# Side-chain replacements in a minibinder against an ArnR1-like protein

The target is the ArnR1-like winged helix-turn-helix domain-containing protein from a Nitrososphaerota archaeon.

Target sequence: MENMIKNSLIFGNKTGTNKKFKPSLEVLVRLARVLIENQSVLKTHLHIASRVKWSSFACYLTWLTENRIVQCNGLDETYALTKNGRNAFTFLLKFNDIVRTSEHYLCA

Starting binder sequence: MDRRELEKLKSLIEKLRRYLEEFERFVRESNFDGDYSSSFVRFLAEIFRRVIERLERLAERLERRGG

Structure prediction before any mutation:
Amino acid sequence: MENMIKNSLIFGNKTGTNKKFKPSLEVLVRLARVLIENQSVLKTHLHIASRVKWSSFACYLTWLTENRIVQCNGLDETYALTKNGRNAFTFLLKFNDIVRTSEHYLCA
Amino acid sequence: MDRRELEKLKSLIEKLRRYLEEFERFVRESNFDGDYSSSFVRFLAEIFRRVIERLERLAERLERRGG
């Protein structure tokens, strides 16, 4: 189930840098969980949670910030969800949970 | 896979399609101020739609093979 989601979707139209950015649903879910569970999160803690190398993580963070999903507190370099970002990631996590609870259908 | 499992899969697909409709309503009602938020939420909607379509194709294949 997650393999179909993780490996089959192409999102290369979103670019914020010199290279083609291809976001992964799995990385987005990891970031969403940390950001929903905490009021604010250090940049380094988000990076660790993402489980991708810094260059990829930087692309995710830029993309989420440009789309106003997250916002940075410049005083201490923490990140928090915007109102719209919290709602959007809540939809993402619930969709992911529905799919995961029915995972056996896709593994057949 | 028996007929019960196929009906469960169809029920899952319908639940996911309703959820996608709710998400799209959220996007419209939230008035994401144009370009930035709409590109991200369009990205999410595309993910949701593709997963649903794959499940639909699986259900169609299983239905044909089951008779």

All structures and outcomes described here are computational predictions, assessed at the binding interface, and none is measured.

## Round 1

With Leu16 to Ala and Glu46 to Arg, the binder is predicted to hold the target more tightly than the starting design does. In helix 1, Ala16 keeps target Ile98 but gives up target Phe95, while binder Leu12 newly reaches target Thr101 and Tyr105. Position 46, in helix 2, has no lasting contact either way. The smaller alanine may let helix 1 settle differently, although neither replacement is tested alone. This design becomes the template, the best so far and the basis for further replacements.

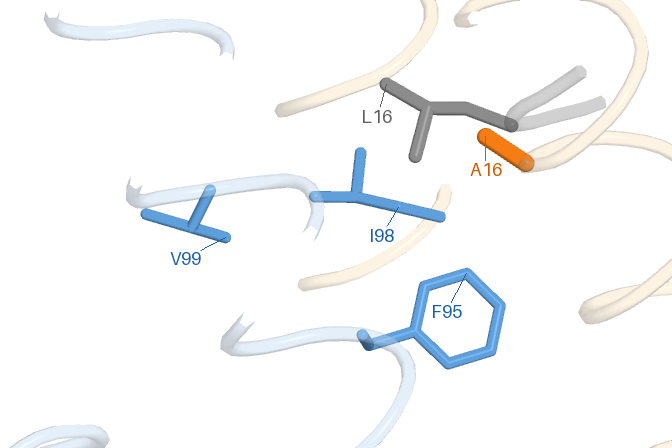
Leu16 to Ala beside target Phe95, Ile98 and Val99, with the old side chain gray, the new one orange and target residues blue. Only one of the repeated predictions is pictured each time, with dashes for its possible hydrogen bonds; the discussion ignores those that don't recur across predictions.

## Round 2

Swap in Tyr36 to Ile, Ser38 to Ala and Phe40 to Ile, and predicted binding ends up weaker than the template's. Loop residue Ile36 finds target Glu66 and Arg68, while position 38 stays free. In helix 2, Ile40 retains target Trp63, Asn67 and Ile69 but loses Leu64, Phe89 and the backbone hydrogen bond to Asn67. Isoleucine probably fills this largely hydrophobic pocket less completely than a ring.

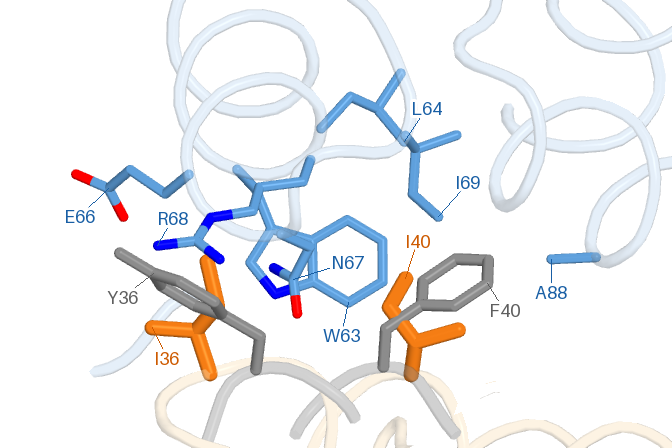
Phe40 to Ile and Tyr36 to Ile, with target Trp63, Leu64 and Glu66 through Ile69.

## Round 3

Per the model, combining Tyr36 to Leu with Phe43 to Pro probably impairs recognition of the target. Leu36 gains target Ile69, but position 43 trades target Pro23, Leu28 and Trp63 for Phe11, and the binder shifts. Proline removes an aromatic surface and may also distort helix 2.

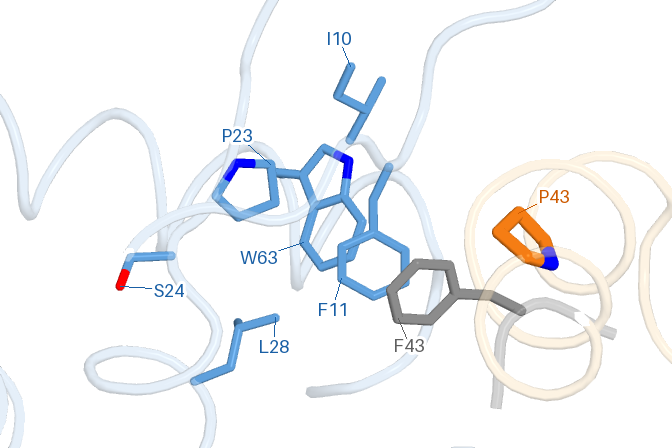
Phe43 to Pro, with target Phe11, Pro23, Leu28 and Trp63.

## Round 4

With Leu9 to Phe, Ser39 to Asp and Phe40 to Ile, the design is predicted to bind far more loosely. Position 9 moves from target Tyr105 to Ser102 and Leu106. Binder Ile40 repeats its losses from round 2, and Asp39 forfeits serine's hydrogen bond to target Trp63. Weakening two neighboring attachments may account for the large decline.

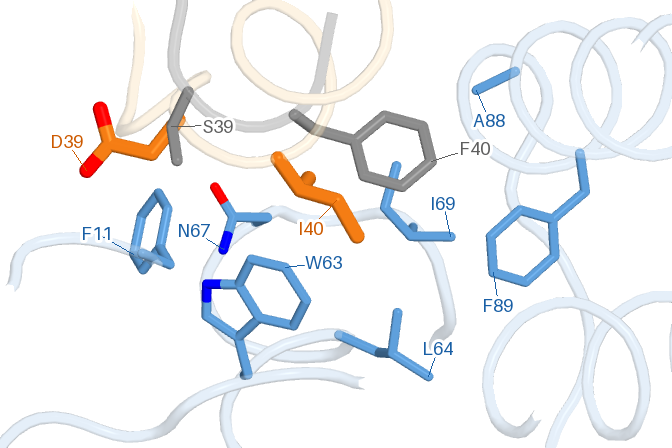
Phe40 to Ile and Ser39 to Asp, with target Trp63, Leu64, Asn67 and Phe89.

## Round 5

Introduce Lys8 to Ile, Glu22 to Ser and Phe40 to Tyr, and the result is a much weaker predicted binder. In the template, Lys8 grazes target Tyr105, Glu22 rests on target Phe91, and Phe40 occupies its pocket. The variant cannot be placed reliably, so contacts offer no explanation, though a tyrosine hydroxyl could be hard to bury there.

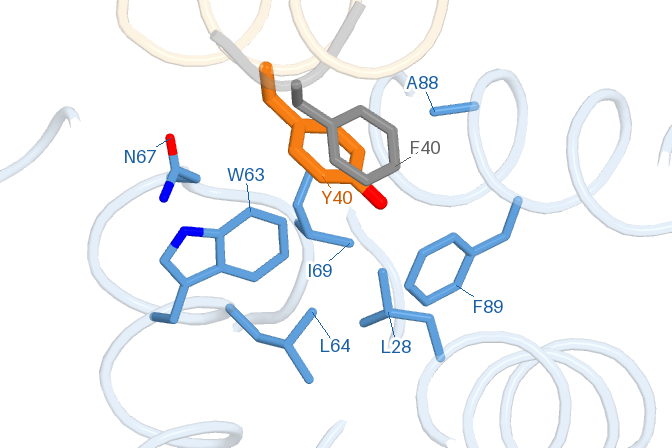
Phe40 to Tyr, with target Trp63, Leu64, Asn67, Ile69 and Phe89.

## Round 6

The model suggests that Glu5 to Val, Lys15 to Ala and Phe26 to His together impair recognition. Val5 settles against target Tyr105, and position 15 still only skims target Ile98. His26 keeps target Asn87 and Phe91 but loses Asn84 and Ala88, suggesting that a smaller, more polar ring covers this target helix less well.

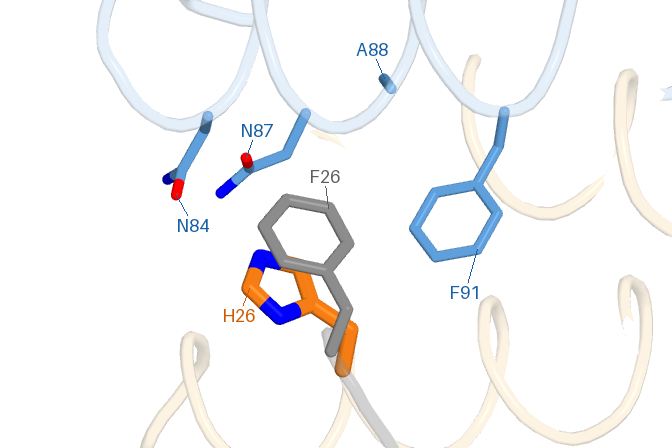
Phe26 to His, with target Asn84, Asn87, Ala88 and Phe91.

## Round 7

Carrying Phe40 to Glu, Phe43 to Leu, Phe48 to Val and Leu55 to Arg, the design is expected to bind far more loosely. No dependable arrangement emerges. Helix 2 loses three rings, including the one against target Leu92 and Phe95, and presents a charge to the pocket around target Leu64. Any of these changes could contribute.

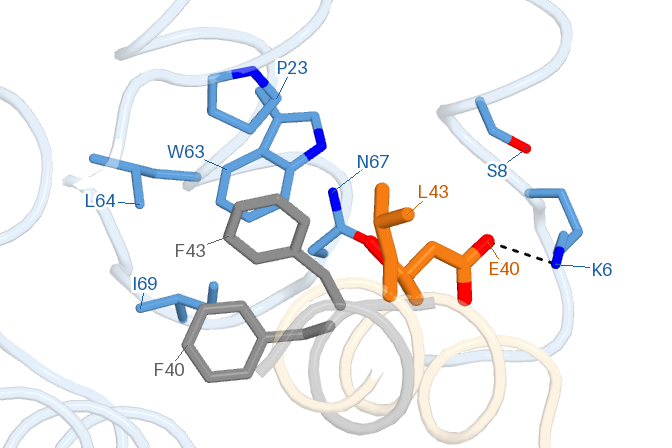
Phe40 to Glu and Phe43 to Leu, with target Pro23, Trp63, Leu64 and Ile69.

## Round 8

Swap in Val51 to Asp, Arg54 to Tyr and Leu58 to Ala, and the design ends up a stronger predicted binder. Along helix 2, position 51 still meets target Val99, position 54 still brushes target Leu106, and Ala58 keeps target Leu106 while releasing Tyr105. Binder Leu9 moves from target Tyr105 to Ser102. These small differences do not explain the gain. All three replacements enter the template.

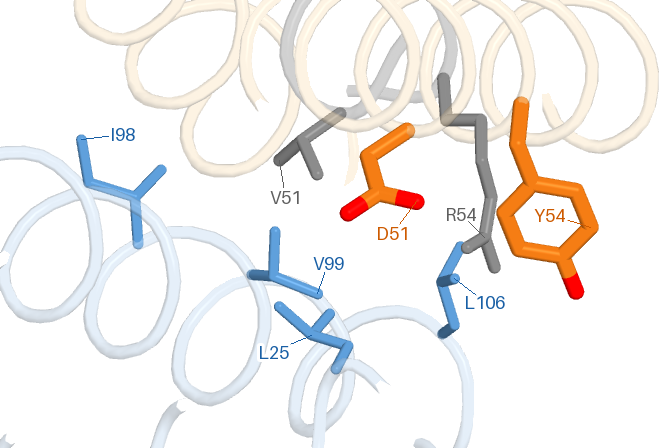
Val51 to Asp and Arg54 to Tyr, with target Leu25, Ile98, Val99 and Leu106.

## Round 9

Per the model, the set of Asp33 to Asn, Arg42 to Gln, Leu55 to Arg and Ala58 to Gly probably impairs recognition. Where leucine simply rests on target Ser102, Arg55 hydrogen bonds to it, meets target Val99 and Leu106, and forms a salt bridge with target Glu103. Binder Asn33 and Gln42 make no lasting contact, and Gly58 only grazes target Leu106. The cost of burying charge, or glycine's flexibility in a helix, may outweigh the added contacts.

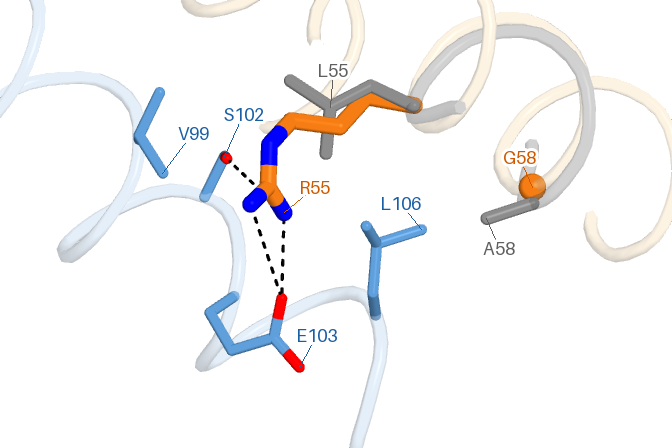
Leu55 to Arg and Ala58 to Gly, with target Val99, Ser102, Glu103 and Leu106.

## Round 10

With Glu5 to Gln, Leu9 to Glu, Phe48 to Trp and Asp51 to Tyr, modelled binding is far looser. Gln5 hydrogen bonds to the backbone of target Tyr105, and Tyr51 spreads across the target and bonds to its Ser102. However, Trp48 loses target Leu92, Glu9 makes only glancing contact, and binder Ile52 and Leu55 leave target Phe95 and Ser102, respectively. The larger rings may displace useful packing.

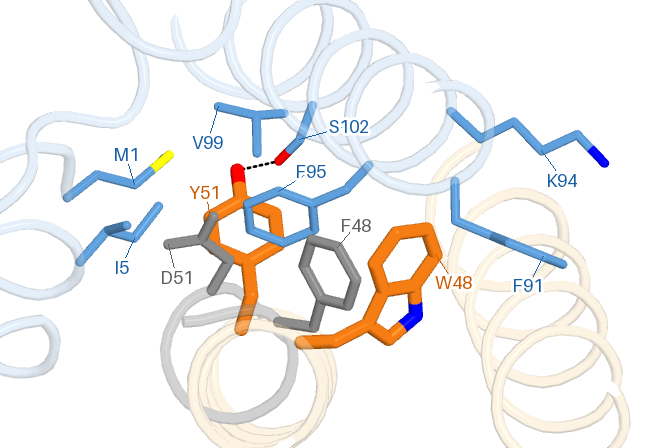
Asp51 to Tyr and Phe48 to Trp, with target Ile5, Phe95, Val99 and Ser102.

## Round 11

Introduce Lys8 to Pro and Ser38 to Ala, and predicted binding ends up much like the template's. Position 8 still lies against target Tyr105, and position 38 still skims target Asn67. Both seem tolerant, despite proline's usual cost in a helix. Neither replacement is kept.

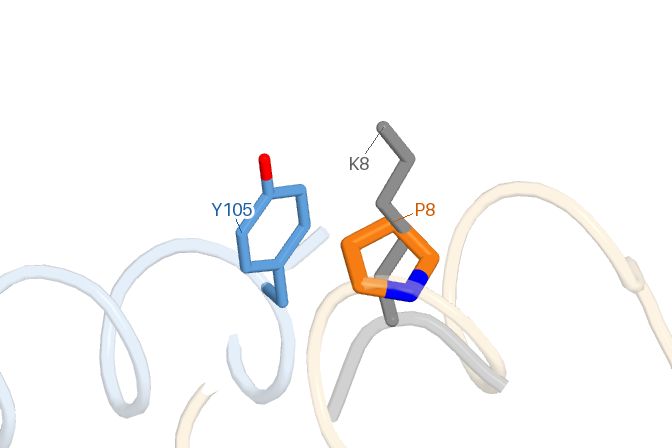
Lys8 to Pro beside target Tyr105.

## Round 12

According to the model, Tyr19 to Glu, Phe26 to Ser and Ser37 to Gly together probably impair recognition. Gly37 gains a hydrogen bond between its backbone and that of target Asn67. Helix 1, however, loses the ring covering target Phe91, Lys94 and Phe95 and the ring covering target Asn87, Ala88 and Phe91. The binder shifts, plausibly because both supports go at once.

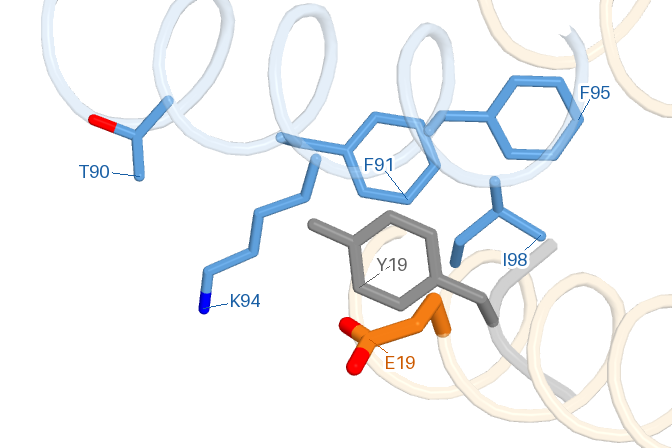
Tyr19 to Glu, with target Phe91, Lys94, Phe95 and Ile98.

## Round 13

With Leu12 to Arg, Glu22 to Leu and Phe48 to Tyr, the design is predicted to bind much more loosely. Leucine's packing against target Thr101, Ser102 and Tyr105 gives way to slight arginine contacts, and Leu22 only brushes target Phe91. Tyr48 keeps its partners and adds a hydrogen bond to the backbone of target Leu92. The binder moves, and its Glu5, Lys8 and Leu9 lose contacts, suggesting that Arg12 unseats the start of helix 1.

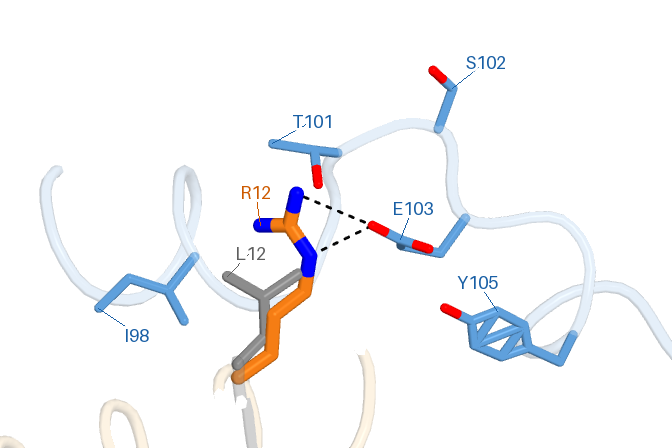
Leu12 to Arg, with target Ile98, Thr101, Ser102 and Tyr105.

## Round 14

Swap in Tyr19 to Glu, Asp35 to Glu, Tyr36 to Ile and Ser37 to Gly, and predicted binding ends up stronger. Glu19 again surrenders tyrosine's packing, but three previously unengaged loop positions now meet the target. Glu35 grazes target Arg68 and Asn84, Ile36 lies against target Ile69 and Asn84, and Gly37 bonds to the backbone of target Asn67. Binder Gly34 adds a backbone hydrogen bond to target Arg68.

Glycine may let the loop bend toward these partners. Unlike round 12, this design keeps Phe26 and changes positions 35 and 36, and either difference could matter. All four replacements join the template.

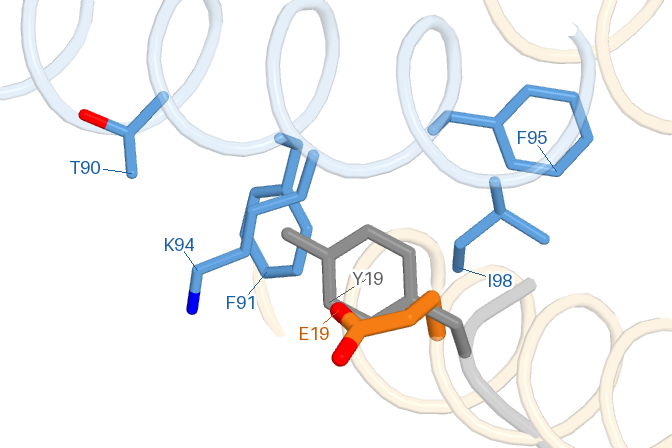
Tyr19 to Glu, with target Thr90, Phe91, Lys94, Phe95 and Ile98.

## Round 15

Per the model, combining Glu19 to Gln, Phe40 to Ile, Phe43 to His and Arg46 to Lys probably impairs recognition severely. Gln19 rests on target Lys94, and position 46 stays free. Ile40 again loses target Leu64 and Phe89, while His43 loses target Leu28 and Trp63 and scarcely reaches Pro23. Thinner hydrophobic packing around target Trp63 is the likely cause.

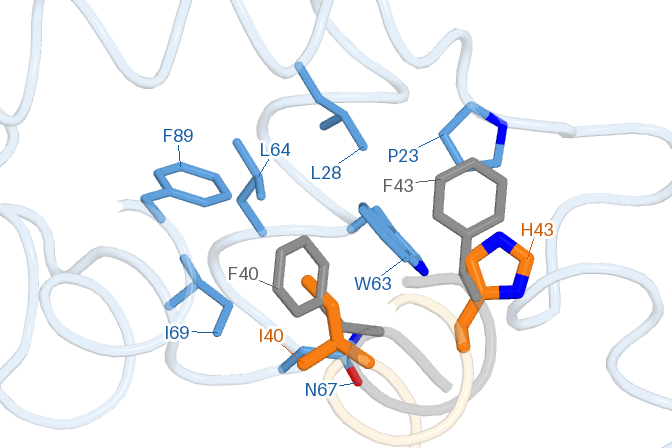
Phe40 to Ile and Phe43 to His, with target Pro23, Leu28, Trp63, Leu64 and Phe89.

## Round 16

With Phe26 to Ser and Ser38 to Ala, computed binding is far looser. Serine keeps none of the ring's contacts with target Asn84, Asn87, Ala88 and Phe91. Ala38 still skims target Asn67 and appears harmless in round 11, so the loss of Phe26 is probably responsible.

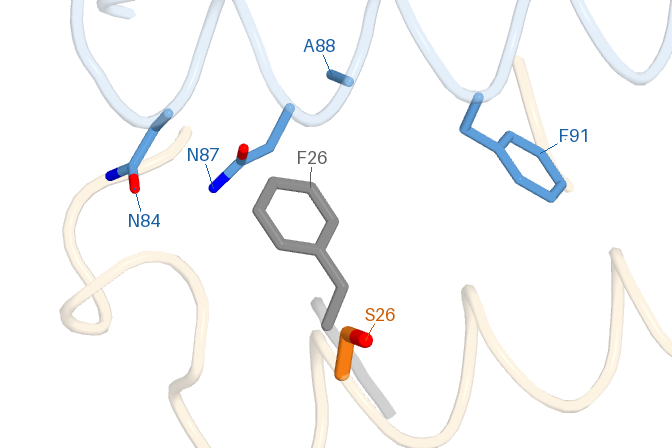
Phe26 to Ser, with target Asn84, Asn87, Ala88 and Phe91.

## Round 17

Introduce Leu9 to Trp, Arg50 to Ile and Ala58 to Phe, and the design ends up a much weaker predicted binder. Trp9 hydrogen bonds to target Ser102 and adds target Tyr105 and Leu106. Position 58 keeps target Leu106, and position 50 remains unengaged. Meanwhile, binder Gly34 and Ile36 lose their loop contacts, so added bulk at one end may disturb the other.

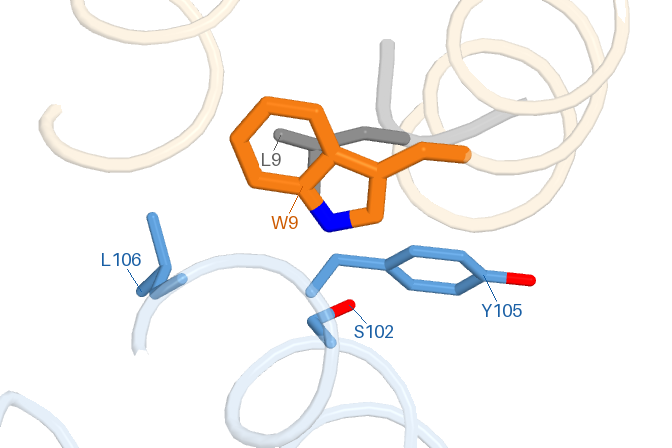
Leu9 to Trp, with target Ser102, Tyr105 and Leu106.

## The resulting design and the target's preferences

The best design is the template from round 14, which also carries the replacements of rounds 1 and 8. It is predicted to bind far better than the starting design, with a confidently modelled interface.

Final binder sequence: MDRRELEKLKSLIEKARRELEEFERFVRESNFDGEIGSSFVRFLARIFRRDIEYLERAAERLERRGG

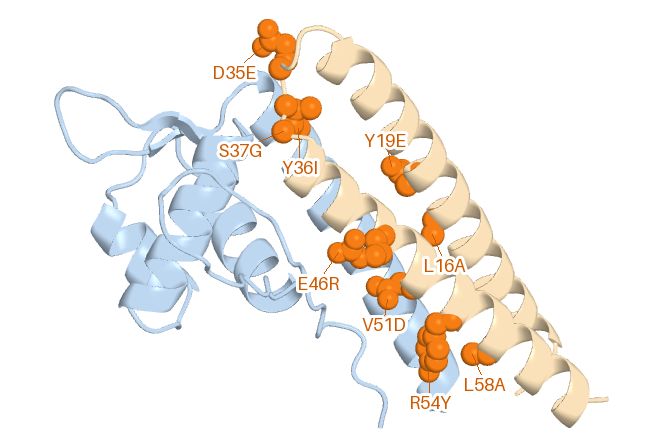
The final complex, with the target pale blue, the binder pale orange and side chains that differ from the start as orange spheres.

The predictions favor phenylalanine at four binder positions: 26 against target Ala88 and Phe91, 40 among target Trp63, Leu64, Ile69 and Phe89, 43 against target Pro23, Leu28 and Trp63, and 48 against target Leu92 and Phe95. They also favor leucine at binder positions 12 and 55, near target Ser102, and a loop with hydrophobic Ile36 and flexible Gly37 that offers backbone hydrogen bonds to target Asn67 and Arg68. Binder positions 16, 38 and 58 accept alanine, and position 19 can do without its ring alongside the revised loop.

Because replacements come in groups, these preferences remain inferences. The predictions argue against shrinking the four rings or making them polar, placing arginine at binder position 12 or 55, and adding large aromatics at 9, 51 or 58. Extra contacts appear to be worth little when they displace existing packing or loop hydrogen bonds.